# Tuning a minibinder against single-stranded DNA-binding protein

The target is single-stranded DNA-binding protein.

Target sequence: MTINTVIFSGNLGGDCTTRSTTSGKLIATFSLPVKQGYGEHEKISWVQCRMFGAKAEKLPIYLTRGTKVTVIGQFLLESWTDKDGTEKTTAVVLVNEIDFSSKQENKPQQNQPLASQSGNVTSGSFYDDEIPF

Starting minibinder: SSFFSEQDLELAVMALYIAAEKAEKIARESGADEEELRALKRRNFRKVIRRMSPSLRRALLYYDEIEDYFDPGEVRMIRDLLRAS

The predicted pose of the binder on its target:
């Protein structure tokens, strides 16, 4: 028997995205900054969270940039070589359980005047190019 | 004789799925044609599969749900690599 379980909390770095496979299954992806320390000594490790199945069908509309979640899942390090021959590594969590850690004012925002969503986003605009995968 | 849970197999499938995504990203960035993309996918799948134990490779070879995540050409390629390893 082996155990592979991680638990991470964080605020989403960007909106959850979904892709359809050729059979029509959904795979949902979002990024979490896993923090250690605080202030100017804070370190951030980015993890890529992936969901299959029913979670990938139902949850992405609630998983917007800045939403605070706790994930429980299985850990995987994926290594790959980029176009320049540089070896890269991505920390991946295959999500088994997800909880919305804060009280959610969780109506999916329709295309509304921007203020409430924008006002609640952490100021650390998590640019896609700052996510290491 | 080895026992693998559904979660073990799903994790292996996710590793292969990410390998394909990275190949597709490189191909888009480099303007690769279909043949070059296929070669990139084979390379990336091989790297993932080489880290698997022989018993995991055998279990994954008979895991039909892989067809839910890959097109038929990718499935054939993955299964060929699993057998060759």
């Amino acid at each position: 028997m082996t155990i592979n379980t991680v638990i991470f909390s964080g605020n989403l770095g960007g909106d959850c995205t979904t892709r359809s496979t050729t059979s029509g299954k959904l795979i949902a992806t979002f990024s979490l900054p896993v923090k250690q320390g605080y202030g100017e000594h804070e370190k951030i490790s980015w993890v890529q969270c992936r969901m299959f199945g029913a979670k990938a069908e139902k949850l992405p509309i609630y998983l917007t940039r800045g939403t605070k979640v706790t994930v429980i899942g299985q850990f995987l390090l994926e290594s790959w070589t980029d176009k320049d021959g540089t070896e890269k590594t991505t920390a991946v969590v295959l999500v088994n359980e997800i909880d919305f850690s804060s009280k959610q004012e969780n109506k999916p925002q329709q295309n509304q005047p921007l203020a409430s969503q924008s006002g609640n986003v952490t100021s650390g605009s998590f640019y896609d190019d700052e996510i290491p995968f | 004789s080895s026992f693998f849970s559904e979660q073990d197999l799903e994790l292996a499938v996710m590793a292969l799925y990410i390998a394909a995504e990275k190949a597709e990203k490189i191909a888009r960035e480099s303007g690769a044609d279909e043949e070059e993309l296929r070669a990139l996918k084979r390379r990336n799948f091989r790297k993932v599969i080489r880290r698997m134990s022989p018993s995991l490779r055998r279990a994954l070879l008979y895991y039909d749900e892989i067809e839910d995540y890959f097109d038929p050409g990718e499935v054939r390629m993955i299964r060929d690599l699993l057998r060759a390893s």

Everything said here about structure and binding comes from computed predictions, not measurements.

## The middle of helix 1

The first round makes two swaps in the binder's helix 1, M14R and A15E. M14 rests against the target's R50 and F52, and A15 against its L76. Real talk, is this bad news for binding? Yes, predicted binding suffers badly, and no reliable complex emerges. Putting charges on a largely greasy surface may be the trouble, though neither swap can be blamed individually.

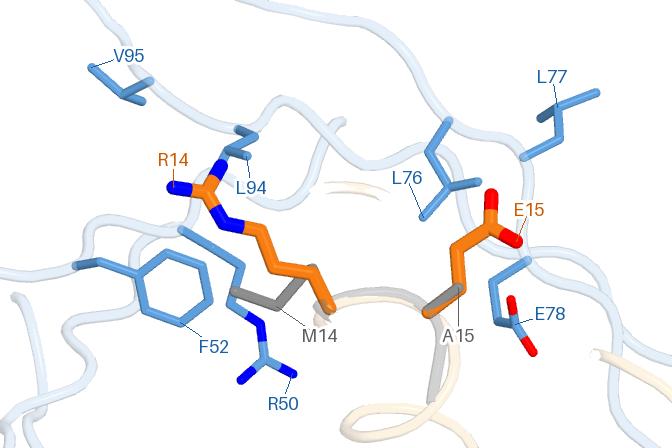
M14R and A15E laid onto the earlier pose near target R50, F52 and L76, with old side chains gray, new ones orange and target residues blue. Throughout, dashed lines are the polar contacts of just the one model drawn; the text counts only contacts that most of the models share.

Binder I18 lies against target E78 and V92. How would binding shift with I18V? It would likely weaken. Valine still meets E78 but no longer reaches V92, and despite a new hydrogen bond from binder R51 to target S79, binder Y69 also slips off target K25. Isoleucine's extra carbon appears to fill useful space.

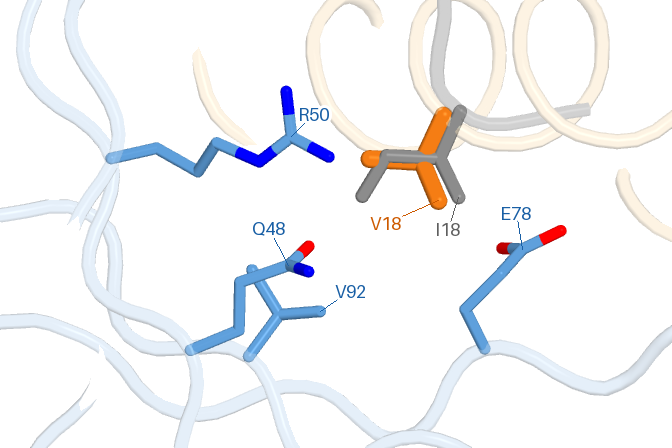
I18V beside target E78 and V92.

Binder Y17 touches target I27, and binder K22 leans on target W80. Does pairing Y17H with K22H help or hurt? Neither, in the prediction. Each histidine keeps its predecessor's partner, which suggests these contacts need some surface to offer more than one exact side chain. The starting design remains the current lead.

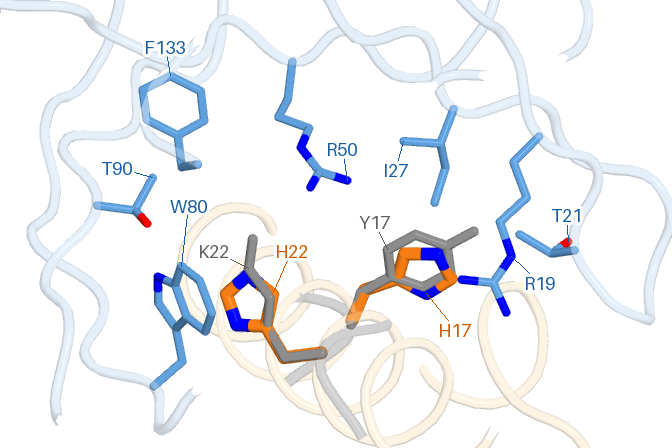
Y17H and K22H near target I27 and W80.

Next come A15V, at the contact with target L76, and E21S, at a glutamate that forms salt bridges with target R19 and R50. How does this variant fare against the current lead? It is predicted to fare far worse, with no dependable binding arrangement. Serine cannot replace the charge pairing, and valine's branching may sit awkwardly in a helix, but this round cannot separate the effects.

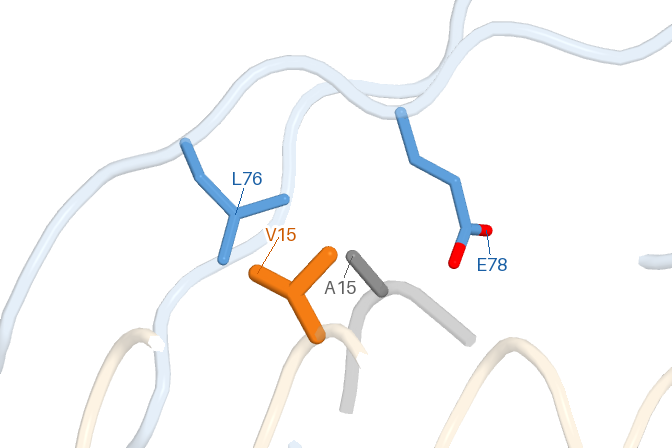
A15V beside target L76 and E78.

Suppose someone swaps in E21A alone, at that same partner of the target's arginines. Would that be an upgrade? No, the prediction is a steep downgrade, and the binder finds no convincing placement. Alanine suits helices well, so the likely cause is the missing negative charge beside target R19 and R50.

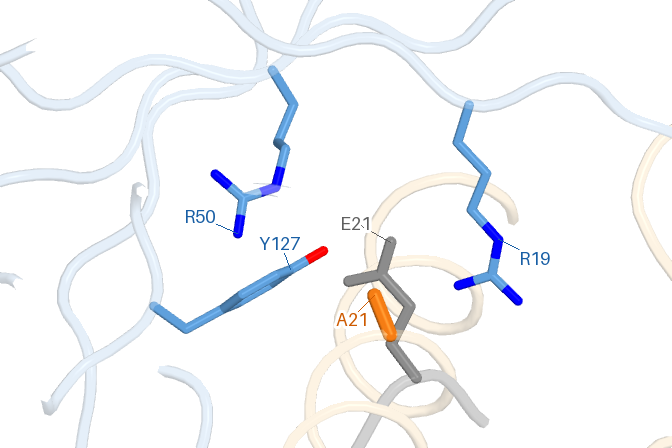
E21A near target R19 and R50.

Back at the binder's contact with target E78 and V92, is I18F bad news? Yes, modelled binding suffers heavily, leaving no trustworthy complex to inspect. Phenylalanine is hydrophobic like isoleucine, but its broad, rigid ring probably does not fit the same space.

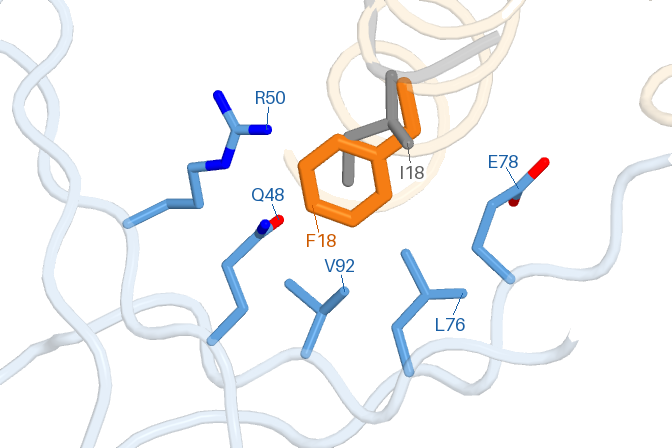
I18F laid onto the earlier pose, near target R50, E78 and V92.

How would binding shift if the binder took on A15R, where alanine sits against target L76? It would likely weaken. The binder's position becomes uncertain, so there are no contacts to explain the result. This version of the design may have trouble accommodating such a long, charged side chain.

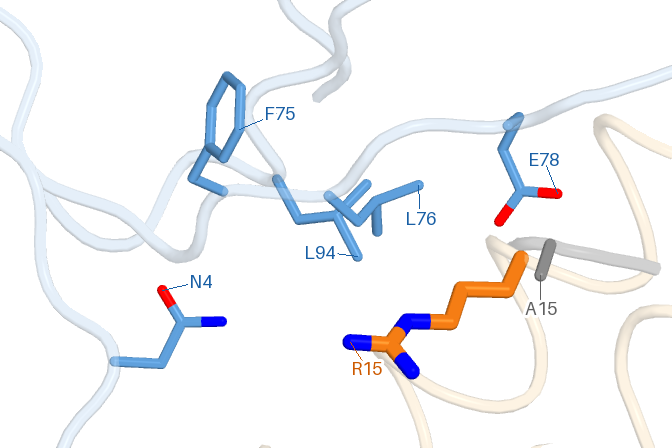
A15R near target L76, E78 and L94.

Binder Y17 covers target I27, while V48 in helix 2 just grazes target E78. Does Y17R with V48E help or hurt? It hurts predicted binding a great deal, and no clear docking arrangement survives. Either swap could bring like charges together: the new arginine near target R19, or the new glutamate near target E78.

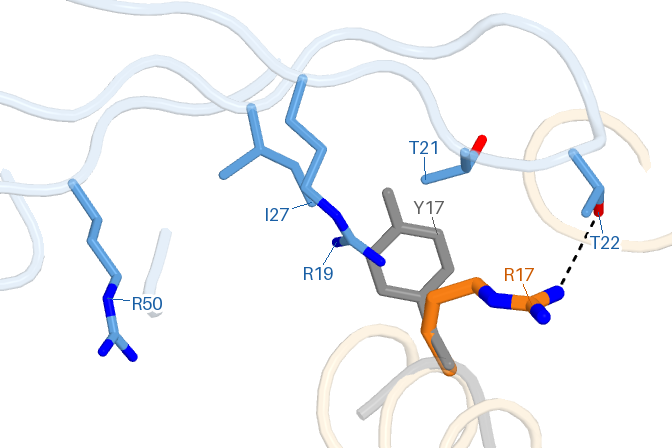
Y17R near target R19, I27 and R50.

## The contacts around target I27 and V92

In helix 4, binder Y69 spreads across target K25, I27 and F52. How does Y69Q compare with the current lead? It fares worse in the model. Glutamine keeps only the F52 contact, probably because a slim, polar side chain cannot cover the surface that an aromatic ring does.

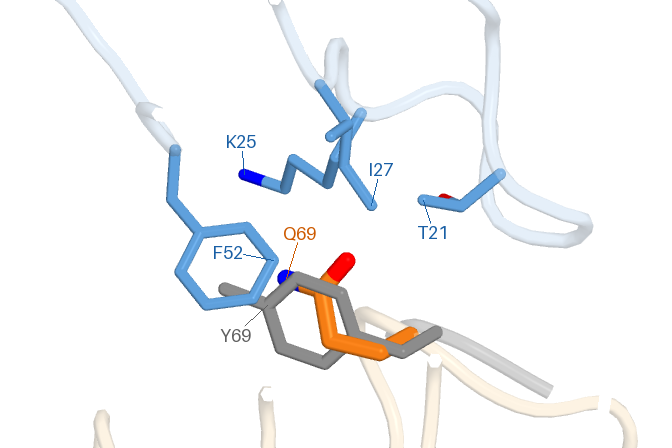
Y69Q among target K25, I27 and F52.

Suppose someone tries I18Y, again replacing the isoleucine against target E78 and V92. Is that an upgrade? No, it is a large predicted downgrade, with no credible bound structure. Together with the valine and phenylalanine results, this suggests a snug site where a smaller side chain falls short and a ring is too bulky.

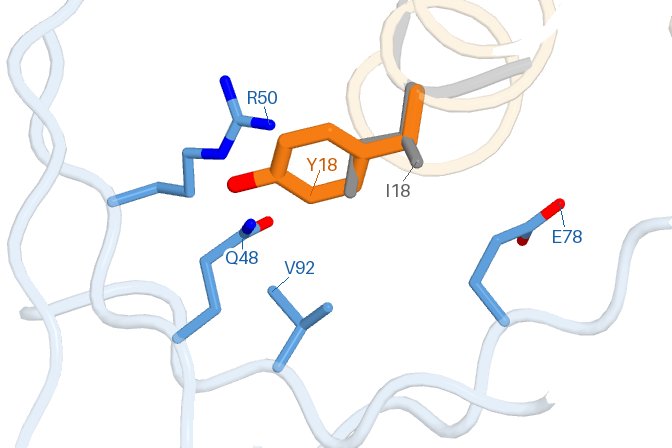
I18Y laid onto the earlier pose, near target R50, E78 and V92.

## Helix 3

Binder L61 has no consistent contact with the target. So, is L61V bad news? No, good news: predicted binding rises. Valine makes no lasting contact either, so the interface does not explain the gain, though a change in how the binder's own helices fit together might. L61V is carried forward into the current lead.

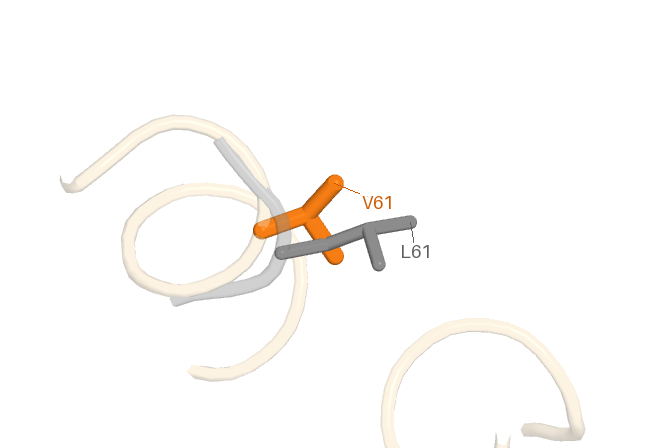
L61V, with no target residue close enough to draw.

## The patch around target Q74, L76 and L94

How would binding shift with A15R and I26Q together? Binder A15 touches target L76, and I26, further along helix 1, meets target D82 and K83. Binding would likely weaken sharply. The binder moves: R15 hydrogen-bonds to target Q74 and touches L94, while Q26 loses hold of the target. Binder L11 leaves target L76, I18 leaves target V92, and R51 loses its salt bridge to target E78. The contacts gained in the new position apparently cannot make up for these.

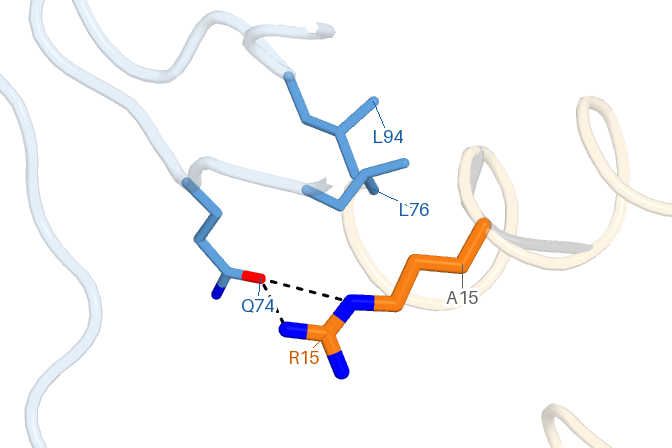
A15R near target Q74, L76 and L94, with the old binder laid onto the new pose.

Binder L11 nestles among target Q74, L76 and L94, and the binder's loop residue D71 brushes target T22. Does L11A with D71T help or hurt? The model says it hurts. T71 still only brushes T22, while A11 skims Q74 and L94 and misses L76. Binder M14 picks up target I27 and L94, but that seems not to replace the lost leucine.

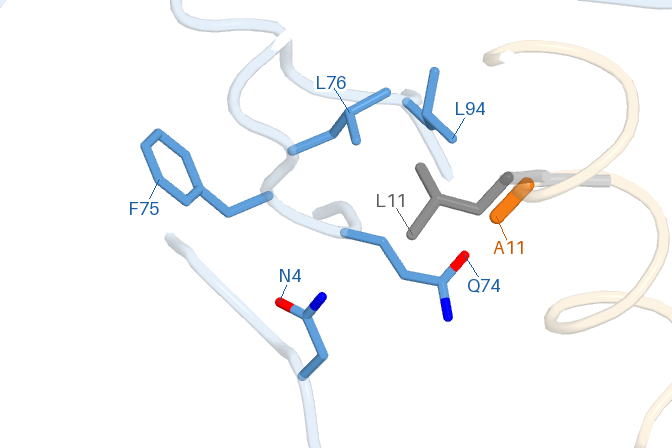
L11A near target Q74, L76 and L94.

Binder L11 and A15 both touch target L76, with L11 also reaching Q74 and L94. How does the L11Q and A15R variant fare? Far worse than the current lead, by prediction, and without a well-defined complex. Making both residues polar may leave the target's leucines poorly covered, although each swap's share is unknown.

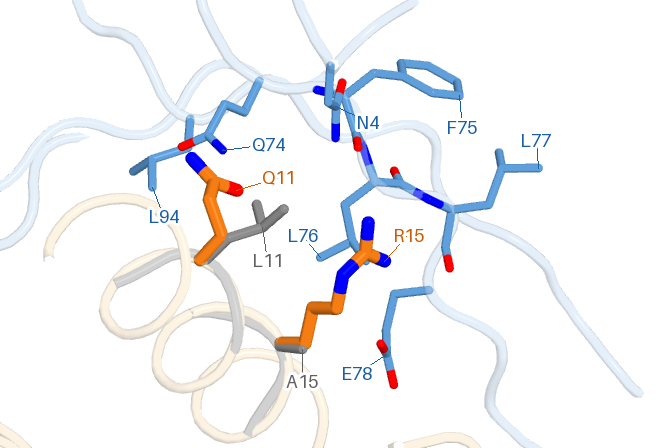
L11Q and A15R laid onto the earlier pose, near target Q74, L76 and L94.

Suppose L11A goes in by itself, at the same contact with target Q74, L76 and L94. Would that be an upgrade? No, it is a predicted downgrade. Alanine again hardly reaches the patch, and although binder D8 gains a hydrogen bond to target Q74, binder I26 and E29 lose their contacts around target K83. L11A is costly even without D71T, probably because this patch needs leucine's hydrophobic bulk.

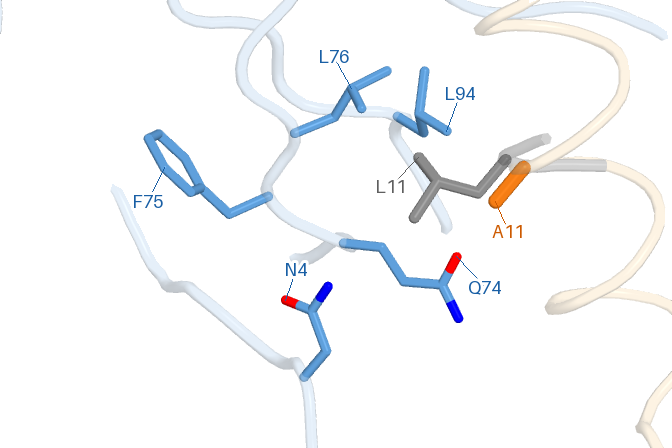
L11A beside target Q74, L76 and L94.

## The flanks of helix 1

Neither V13 nor A20 in helix 1 keeps regular contact with the target. Are V13F and A20M bad news? No, predicted binding improves. F13 meets target F52, and M20 lies along target R19. Binder M14 also gains target L94, and Y69 hydrogen-bonds to the backbone of target G53, though D68 loses its salt bridge to target K25. The larger side chains plausibly widen the interface, with the credit undivided between them. Both join L61V in the current lead.

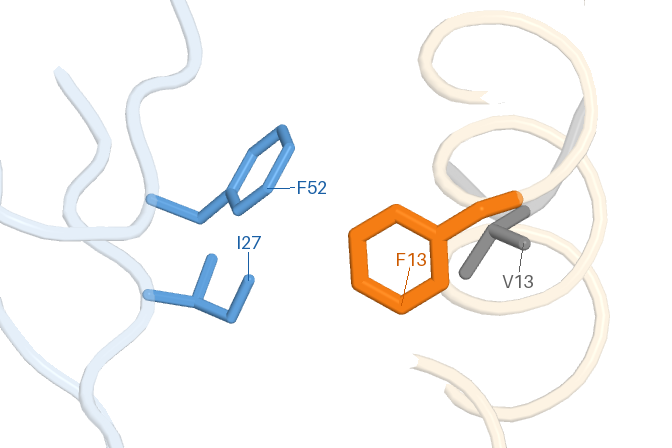
V13F near target I27 and F52.

Binder D8, early in helix 1, has no settled target partner. How would binding shift with D8E? It would likely weaken. The longer glutamate only grazes target Q74, while the M14 contact with target L94 and the Y69 bond to target G53 disappear. The local contact does not explain these losses, which may reflect a subtle reseating of the binder.

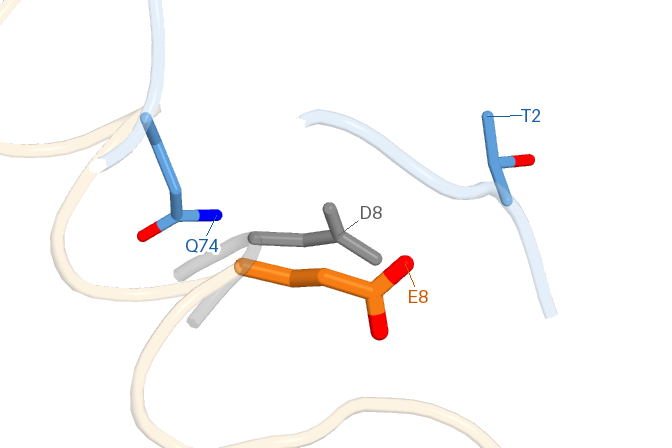
D8E near target T2 and Q74.

Binder Y17 now hydrogen-bonds to target R19 and rests on R19 and I27, while K47 in helix 2 forms a salt bridge with target E87. Does Y17F with K47A help or hurt? It is expected to hurt. F17 keeps the ring contacts but lacks the hydroxyl for the hydrogen bond, and A47 loses E87. The binder's links to target L94 through M14 and G53 through Y69 vanish too. Either missing polar interaction could contribute.

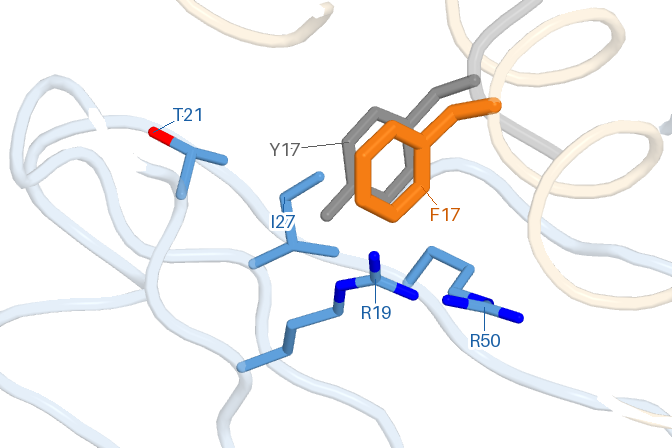
Y17F near target R19 and I27.

Binder A15 now only skims target L76 and E78, and K22 still leans on target W80. How does A15R with K22R compare with the current lead? It fares about equally in the prediction. R15 lies against L76 and forms a salt bridge with E78, R22 keeps W80, and binder K47 loses target E87. Gains and losses may cancel. Arginine can evidently fit at position 15 in this setting, whether thanks to K22R or the earlier swaps, but the pair is not kept.

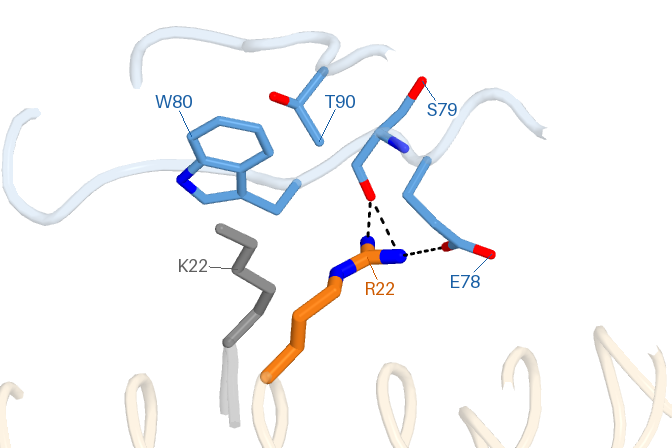
K22R near target E78 and W80.

## The whole interface

The best design carries V13F, A20M and L61V. It is predicted to bind far better than the starting design, with a confidently modelled interface.

Final minibinder: SSFFSEQDLELAFMALYIAMEKAEKIARESGADEEELRALKRRNFRKVIRRMSPSLRRALVYYDEIEDYFDPGEVRMIRDLLRAS

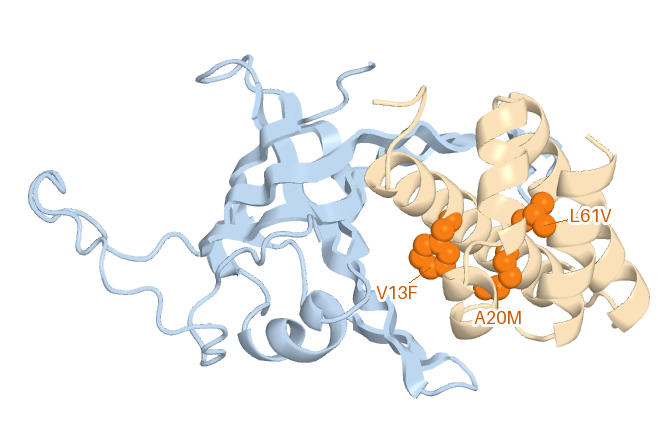
The final complex, with the target pale blue, the binder pale orange and the side chains changed from the start as orange spheres.

What does this target want? The predictions favor a hydrophobic stripe along helix 1: leucine at 11 for target Q74, L76 and L94, methionine at 14 for target R50, F52 and L94, and isoleucine at 18 for target V92. They also favor extending it with the F13 and M20 pair, toward target F52 and R19.

Beside that stripe, the models favor glutamate at 21 facing the target's arginines, with binder E24 pairing with target R19. In helix 4, tyrosine at 69 covers target K25, I27 and F52, while the backbone of D68 bonds to target T21 and S23. Valine is preferred at 61, away from the interface. Positions 17 and 22 are more flexible and accept histidine together, though Y17 and K47 are best not traded for phenylalanine and alanine at once.

The predictions argue against shrinking binder positions 11 or 18, putting an aromatic ring at 18, removing the charge at 21, replacing Y69 with glutamine or lengthening D8. Alanine remains the safest choice at 15, where arginine is tolerated in only one setting and brings no predicted gain.